Substitutions in an antibody Fv against fluoroacetyl-CoA thioesterase

The target is fluoroacetyl-CoA thioesterase from Eubacteriales, with residues written without a prefix: MDFGIKEGIKNTMEFTVTHADTADAAGNKGINVLASPVMICWIEQTCLKAVLPLLPEGYDTVGTSFNFLHLAATPVGQKVRVEAELTEVVKGKMLTFEVKVYDEKGKICKGTHGRAVVNREQFFGNL

The starting Fv, with heavy (H:) and light (L:) chains each numbered sequentially, is: VH: EVKLEESGGGLVQPGRSMKLSCVASGFDFSKRYMNWVRQSPEKGLEWIAQIRSKSMDYETYYSDSVKGRFTISRDDSKSSVYLQMKNLRSEDMGIYYCTWRPERILNWGQGTSVTVSS VL: DVVMTQTPLSLPVSLGDQASISCRSSQSLEAFEGIYLLHWYLQKPGQSPKLLIHRASDRASGVPDRFSGSGSGTDFTLKISRVEAEDLGVYFCSQGLQFPPTFGGGTKLELK

In silico complex, binder last:
Amino acid sequence: MDFGIKEGIKNTMEFTVTHADTADAAGNKGINVLASPVMICWIEQTCLKAVLPLLPEGYDTVGTSFNFLHLAATPVGQKVRVEAELTEVVKGKMLTFEVKVYDEKGKICKGTHGRAVVNREQFFGNL
Amino acid sequence: EVKLEESGGGLVQPGRSMKLSCVASGFDFSKRYMNWVRQSPEKGLEWIAQIRSKSMDYETYYSDSVKGRFTISRDDSKSSVYLQMKNLRSEDMGIYYCTWRPERILNWGQGTSVTVSS
Amino acid sequence: DVVMTQTPLSLPVSLGDQASISCRSSQSLEAFEGIYLLHWYLQKPGQSPKLLIHRASDRASGVPDRFSGSGSGTDFTLKISRVEAEDLGVYFCSQGLQFPPTFGGGTKLELK
């Protein structure tokens, strides 16, 4: 099924690091900087929201791959910008995003993120 | 129409150097990752190197068989990718193809032949 | 790296024969829900490889319906229902799932 999802689709989202977003809050005590799993969650949101408006009712995307380098630490209170671009679409279903993430000092992450278009009823019915 | 035209092959003695070129057209070259694949009688088809787009900082990857000896590069203004081969060995002999992978499927050029004569 | 094992290495035939070529991967090639990133290429003498079948079973544009691909998981088959002279050459399977792409050793389809 092809819903007009094409390479070149972009999205940018901005987040502010709170203490709840830190490695300290995630159980790595004393490490008061943005946790990698939280940054990955923000990447997923940015990629999801890039394509979700193109999908008909009953369709969604699910994450399939994560390949990132977390290059720098970001303290609480800083803004983080996530930039995503859809660079590969296979059979109108498998999506690959190139991702770059910046804080106020520069690039803090780069990599790729995969998602697959699913029909919600079929996807949950096969669990 | 996608075209990939390799050049620069020929006869070379072991230990010497050679630089291959590939000119691409028919797609948005600057946004695509480019690869070299070689074909030899002994090992068949073998991926050699990749260079990523500007958005991915032109990152490069090499097979273990060529790491440290080969350098892939590109010039987006000329829609060209290059393979600088140093310290050539007899096992490097073969046909070298410039490729790109739309939808994970290889699109091949015509190839350029490299003969390493001892 | 994903190891691709292709059999037979040589397949002598008479024109009009049915031909069958096997390709096995060291791990599943399923990318997502029935999408297998297994591709077949044909290399005719003096030419570069050209796409024949993609995603295990989808014929490339202009490929006759006497060519069919099947399989799932780790085991894939290319069949030619009635071999013609233009079908002679070397057939390669390749996986597109994991980087780097890897290839079977090839099957030479040749006249007896």
């Amino acid at each position: 099924m092809d819903f007009g999802i094409k390479e070149g689709i972009k999205n940018t989202m901005e987040f502010t690091v709170t203490h709840a977003d830190t490695a300290d809050a995630a159980g790595n005590k004393g490490i008061n900087v943005l946790a990698s799993p939280v940054m990955i969650c923000w990447i997923e949101q940015t990629c999801l929201k890039a394509v979700l408006p193109l999908l008909p009712e009953g369709y969604d995307t699910v994450g399939t791959s994560f390949n990132f380098l977390h290059l720098a630490a970001t303290p609480v209170g800083q803004k983080v910008r996530v930039e995503a671009e859809l660079t590969e679409v296979v059979k109108g279903k498998m999506l690959t995003f190139e991702v770059k993430v910046y804080d106020e000092k520069g690039k803090i992450c780069k990599g790729t993120h995969g998602r697959a278009v699913v029909n919600r009823e079929q996807f949950f019915g096969n669990l | 129409e996608v075209k990939l035209e390799e050049s620069g092959g020929g006869l070379v003695q072991p230990g010497r150097s050679m630089k291959l070129s590939c000119v691409a057209s028919g797609f948005d070259f600057s946004k695509r990752y480019m690869n070299w694949v070689r074909q030899s009688p002994e090992k068949g088809l073998e991926w050699i190197a990749q260079i990523r787009s500007k958005s991915m900082d032109y990152e490069t990857y090499y097979s273990d068989s060529v790491k440290g000896r080969f350098t892939i590069s590109r010039d987006d203004s000329k829609s060209s990718v290059y393979l600088q081969m140093k310290n050539l060995r007899s096992e490097d002999m073969g046909i070298y193809y410039c490729t790109w992978r739309p939808e994970r499927i290889l699109n091949w050029g015509q190839g350029t032949s490299v003969t390493v004569s001892s | 790296d994903v190891v691709m094992t292709q059999t037979p290495l040589s397949l002598p035939v008479s024109l009009g024969d049915q031909a069958s070529i096997s390709c096995r991967s060291s791990q599943s090639l399923e990318a997502f829900e029935g999408i297998y990133l297994l591709h077949w290429y044909l290399q005719k003498p003096g030419q570069s490889p050209k796409l024949l079948i993609h995603r295990a079973s989808d014929r490339a544009s202009g490929v006759p319906d006497r060519f069919s691909g099947s399989g799932s998981g780790t085991d894939f088959t290319l069949k030619i229902s009635r071999v013609e002279a233009e079908d002679l050459g070397v057939y390669f399977c390749s996986q597109g799932l994991q980087f780097p792409p890897t290839f079977g050793g090839g099957t030479k389809l040749e006249l007896k």

All structures and effects here are computed by comparing predicted complexes, and none is measured.

1. The first candidate carries H:R32→K + H:M56→Y, and its predicted binding is greatly reduced. In the starting design, our initial reference, H:R32 in CDR-H1 forms a salt bridge with E7 and a hydrogen bond to the backbone of T87. H:M56 in CDR-H2 lies against E98 and G111. The candidate cannot be placed reliably, so its new contacts are unknown. Lysine keeps the charge but lacks arginine's broad hydrogen-bonding group, and a rigid tyrosine ring may not fit where flexible methionine does. Either could be responsible, and neither is kept.

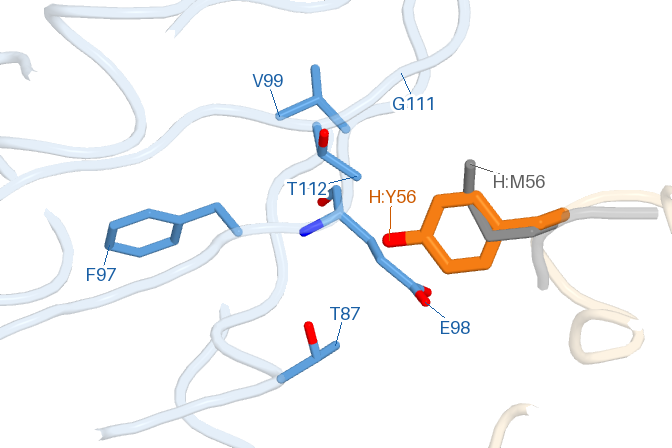
H:M56→Y is laid onto the earlier design's pose near target E98 and G111, with the old side chain gray, the new one orange and target residues blue. Here and below, any dashes link polar atoms that lie close in one sampled model; the text counts only contacts that most of the models share.

2. With H:D28→T + L:R55→Y, predicted binding is improved. Position H:28 in CDR-H1 has no consistent contact before or after. In CDR-L2, L:R55 presses against K91, a target loop residue, bringing positive charges close together. Tyrosine removes that pairing and lies against both V90 and K91, while nearby L:D58 gains a salt bridge with K91. A neutral ring plausibly suits the valine and the hydrocarbon stem of the lysine, although the two substitutions are not tested separately. Both are carried forward in the new reference.

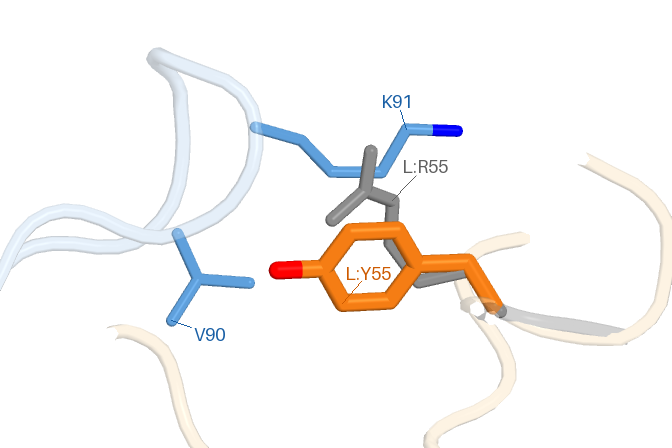
L:R55→Y is shown beside target V90 and K91.

3. Next comes H:E103→I + L:Y55→E, for which predicted binding is reduced. H:E103 in CDR-H3 only grazes the stretch from E88 to K91, and isoleucine makes no lasting contact there. Glutamate at L:55 still rests against V90 and K91, but it forms no salt bridge with the lysine. An opposite charge nearby therefore does not guarantee an ion pair. Losing the broad ring may matter, though the contacts do not settle which substitution is costly. The reference stands.

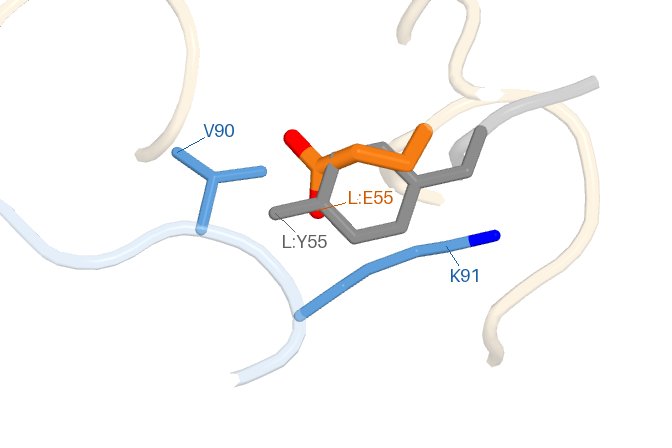
Target V90 and K91 are drawn around L:Y55→E.

4. Predicted binding for H:S53→Y + H:R104→H is greatly reduced. In the reference, H:S53 in CDR-H2 just brushes E98, while H:R104 in CDR-H3 lies along E88 and forms a salt bridge with it. No dependable bound arrangement emerges for the candidate. Histidine is shorter than arginine and mostly uncharged at neutral pH, so it is unlikely to maintain that bridge. Tyrosine may also need more room than serine leaves. Both are discarded.

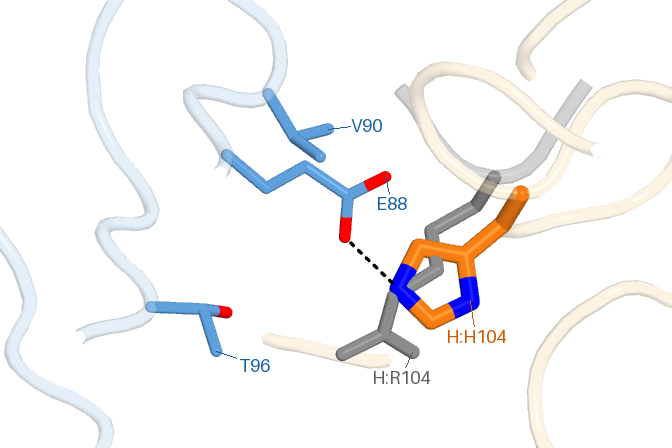
This view shows H:R104→H with target E88, V90 and T96.

5. Combining H:P102→G + L:Y55→R leaves predicted binding reduced. Proline at H:102 in CDR-H3 has no regular target contact, and glycine makes only a glancing one with E88. Arginine at L:55 again puts positive charge beside K91 and gives up the packing on V90. Elsewhere, H:R104 gains a backbone hydrogen bond to E88, but H:R32 loses its bond to T87 and L:I35 comes away from K91. Charge repulsion is a reasonable explanation, with a more flexible CDR-H3 as another possible cost. The reference is retained.

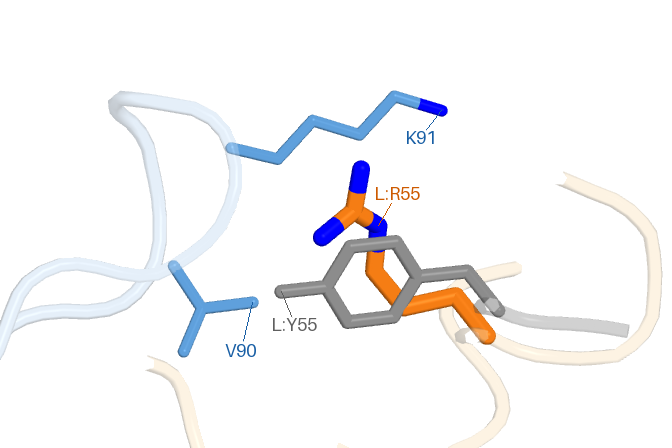
L:Y55→R appears next to target V90 and K91.

6. Two neighbors in CDR-H2 change in H:M56→T + H:D57→G, and predicted binding is greatly reduced. H:M56 normally covers E98 and G111, and H:D57 forms salt bridges with K107 and K110, all on target strands. The candidate's position on the target is too uncertain to interpret. Threonine lacks methionine's reach, and glycine has no charge to offer the lysines, so the loop probably loses packing and electrostatic attraction together. Neither substitution goes forward.

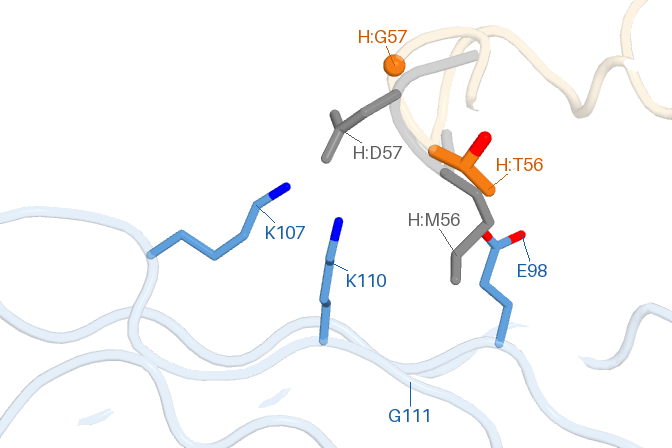
H:M56→T + H:D57→G are shown with target E98, K107, K110 and G111.

7. For L:F32→Y + L:I35→K, both in CDR-L1, predicted binding is greatly reduced. L:F32 sits in a largely nonpolar patch formed by V62, T64, K93, M94, A116 and V118. L:I35 lies against K91, K93 and M94. The prediction yields no trustworthy complex for this pair. Tyrosine would bring a hydroxyl into the patch with little to bond to, and lysine would add positive charge beside the target's own lysines. Both are plausible costs, and the reference stays.

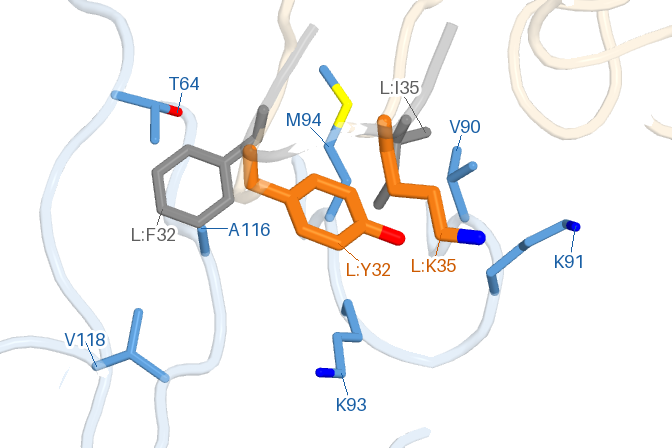
L:F32→Y + L:I35→K are drawn with target residues including K91, K93, M94, A116 and V118.

8. The candidate L:F32→Y + L:L37→V shows reduced predicted binding. This time the tyrosine can be examined: it keeps contact with A116 and V118 but loses V62, T64, K93 and M94. The hydroxyl may stop the ring from settling as phenylalanine does. Also in CDR-L1, shortening L:L37 to valine removes a marginal contact with V90. The larger visible loss is at L:32, but leucine could also be supporting the loop, so the effect cannot be assigned to one site. The pair is set aside.

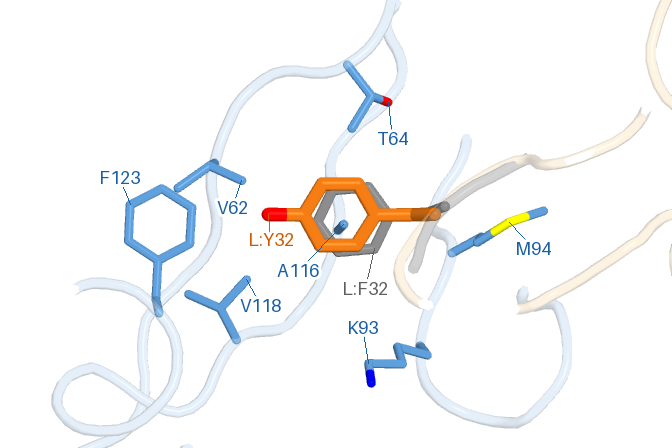
L:F32→Y is seen among target V62, T64, K93, M94, A116, V118 and F123.

9. Under H:S53→K + L:Y55→R, predicted binding is greatly reduced. These substitutions replace the serine at the edge of E98 and the tyrosine over V90 and K91, and no convincing placement results. Lysine might seem a natural partner for E98, but it needs much more space than serine and joins a loop that also faces target lysines. Arginine at L:55 presumably brings back the repulsion with K91. We keep the reference.

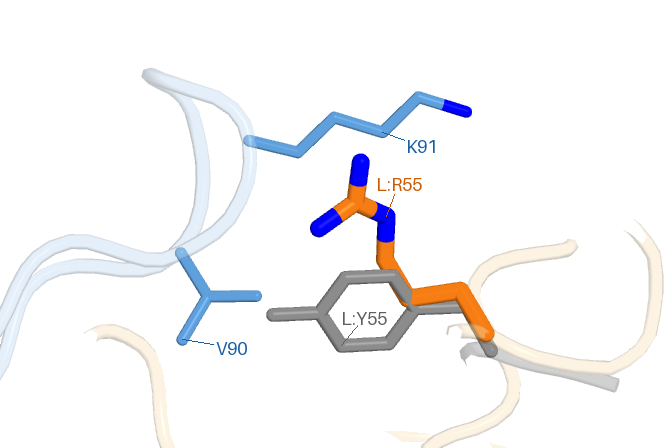
The close-up shows L:Y55→R with target V90 and K91.

10. H:S53→Q + L:Y55→F gives greatly reduced predicted binding. Phenylalanine preserves the packing on V90 and K91, while the heavy chain's contacts shift. Glutamine at H:53 skims E85 and T87 instead of E98. H:S55 trades its hydrogen bond to E98 for one to E85 and a backbone bond to K100, and H:D57 gains a salt bridge with K100. Meanwhile H:K31 loses its bridge with E85, and H:R32 its bond to T87. This suggests that the larger residue at H:53 displaces CDR-H2, though a role for the missing tyrosine hydroxyl is not excluded. New contacts need not mean a better interface, and this candidate is dropped.

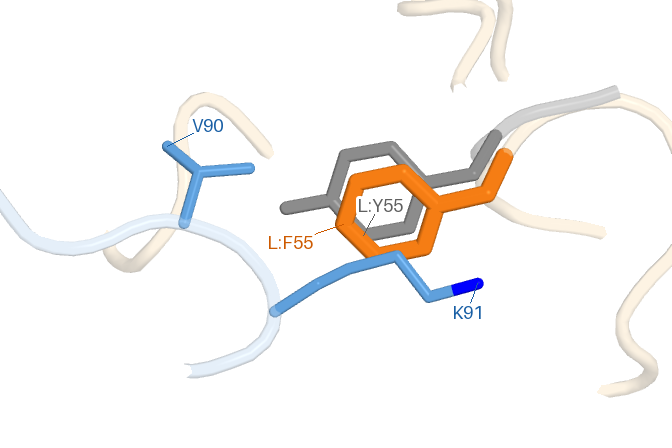
L:Y55→F is pictured alongside target V90 and K91.

11. When the substitutions are H:E59→D + H:E103→Q, predicted binding is improved. The shorter aspartate at H:59 in CDR-H2 keeps the salt bridge with K110. At H:103, glutamine replaces glutamate's faint contacts with a backbone hydrogen bond to E88. Removing a negative charge near E88 may let CDR-H3 settle closer, although neutrality alone does not seem sufficient, since isoleucine makes no such bond in candidate 3. H:R32 loses its bond to T87, which is evidently dispensable here. The gain belongs to the pair, and both enter the new reference.

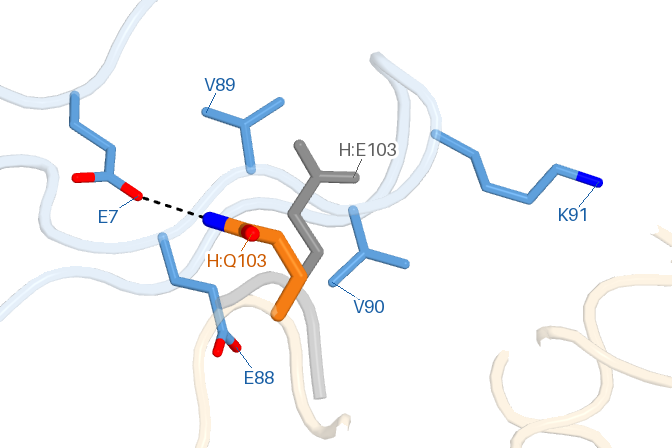
H:E103→Q is shown with target E7, E88, V89, V90 and K91.

12. Predicted binding is reduced by H:R104→Q + L:F32→L. In the current reference, H:R104 engages E88 through packing, a salt bridge and a backbone hydrogen bond, whereas glutamine has no stable contact. Leucine at L:32 keeps K93, M94 and A116 but no longer reaches V62, T64 or V118. L:E33 picks up a hydrogen bond to N126, apparently too little to compensate. The lost charge and the smaller nonpolar surface probably both contribute, and neither substitution is adopted.

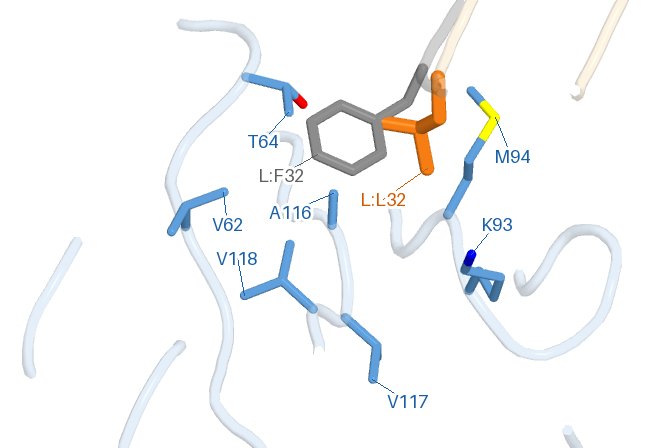
L:F32→L is drawn with target residues including V62, T64, K93, M94, A116 and V118.

13. Introducing H:D59→S + L:I35→T greatly reduces predicted binding. Serine removes the charge that pairs H:59 with K110. Threonine keeps isoleucine's branching but offers a smaller, more polar surface to K91, K93 and M94. The candidate's docking is unreliable, so we can only infer that weakening an ion pair and a nonpolar contact on different chains is too costly. The reference is unchanged.

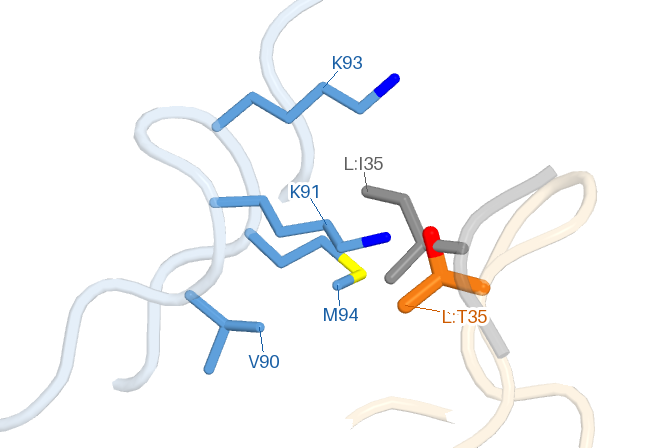
Target V90, K91, K93 and M94 accompany L:I35→T.

14. H:D59→E + L:Y55→R restores two starting residues, and predicted binding is greatly reduced. Glutamate still forms the salt bridge with K110 and also packs against it, so no loss is visible there. Arginine again sits beside the like charge of K91 without covering V90, and H:R104 loses its packing on E88. The pattern is consistent with candidates 2, 5 and 9 in disfavoring arginine at L:55, but the contacts do not fully explain the size of the drop. Aspartate and tyrosine remain in the reference.

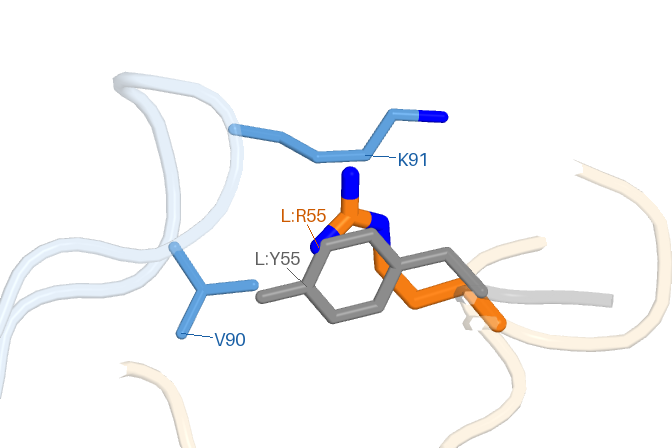
L:Y55→R is displayed together with target V90 and K91.

15. With H:S55→L + L:I35→V, the outcome is reduced predicted binding. H:S55 in CDR-H2 hydrogen-bonds to E98, whereas leucine merely rests against E98 and K100, a nonpolar group beside charged ones. Valine at L:35 retains K91 but loses K93 and M94, so even one carbon of reach appears useful there. Each substitution gives up an interaction, and the reference holds.

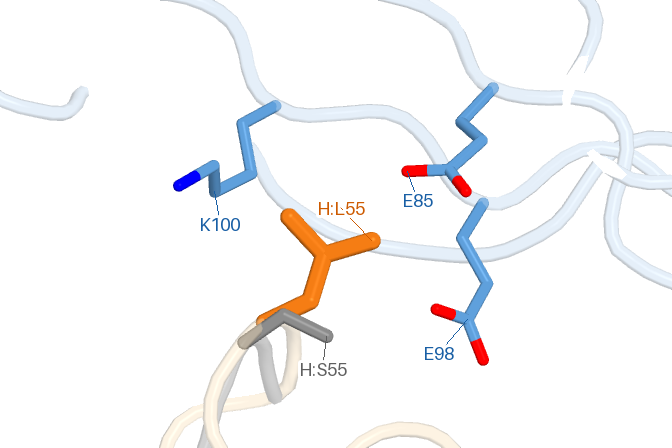
H:S55→L is shown near target E85, E98 and K100.

The best design overall is candidate 11, which differs from the start by H:D28→T + H:E59→D + H:E103→Q + L:R55→Y. Its predicted binding is greatly improved over the starting Fv, and its modelled interface is moderately confident.

Its sequence is: VH: EVKLEESGGGLVQPGRSMKLSCVASGFTFSKRYMNWVRQSPEKGLEWIAQIRSKSMDYDTYYSDSVKGRFTISRDDSKSSVYLQMKNLRSEDMGIYYCTWRPQRILNWGQGTSVTVSS VL: DVVMTQTPLSLPVSLGDQASISCRSSQSLEAFEGIYLLHWYLQKPGQSPKLLIHYASDRASGVPDRFSGSGSGTDFTLKISRVEAEDLGVYFCSQGLQFPPTFGGGTKLELK

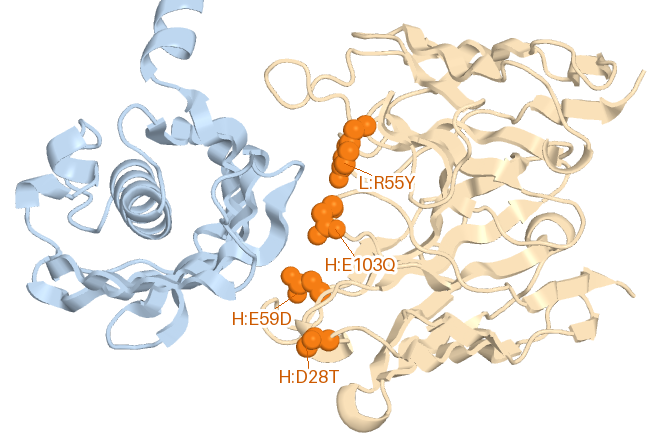
The whole final complex is shown with the target pale blue, the binder pale orange and the side chains that differ from the start as orange spheres.

What does this target want from a binder? Because the substitutions come in pairs, preferences at single positions remain inferences. On the heavy chain, the predictions favor matched charges and hydrogen bonds: H:K31 facing E85, H:R32 facing E7, H:R104 facing E88, and acidic residues at H:57 and H:59 facing K107 and K110. Hydroxyls at H:33 and H:55 serve E98, flexible H:M56 lies over G111, and neutral, polar H:Q103 suits the approach to E88.

On the light chain, the predictions favor close nonpolar packing bordered by acids. Phenylalanine at L:32 fills the patch around V62, M94, A116 and V118, isoleucine at L:35 spans K91, K93 and M94, and tyrosine at L:55 covers V90 and K91. L:E33 and L:D58 supply the negative charges for K93 and K91.

The predictions argue against positive charge beside K91, larger residues at H:53, smaller or more polar residues at L:32 and L:35, and removing the charges at H:57, H:59 or H:104.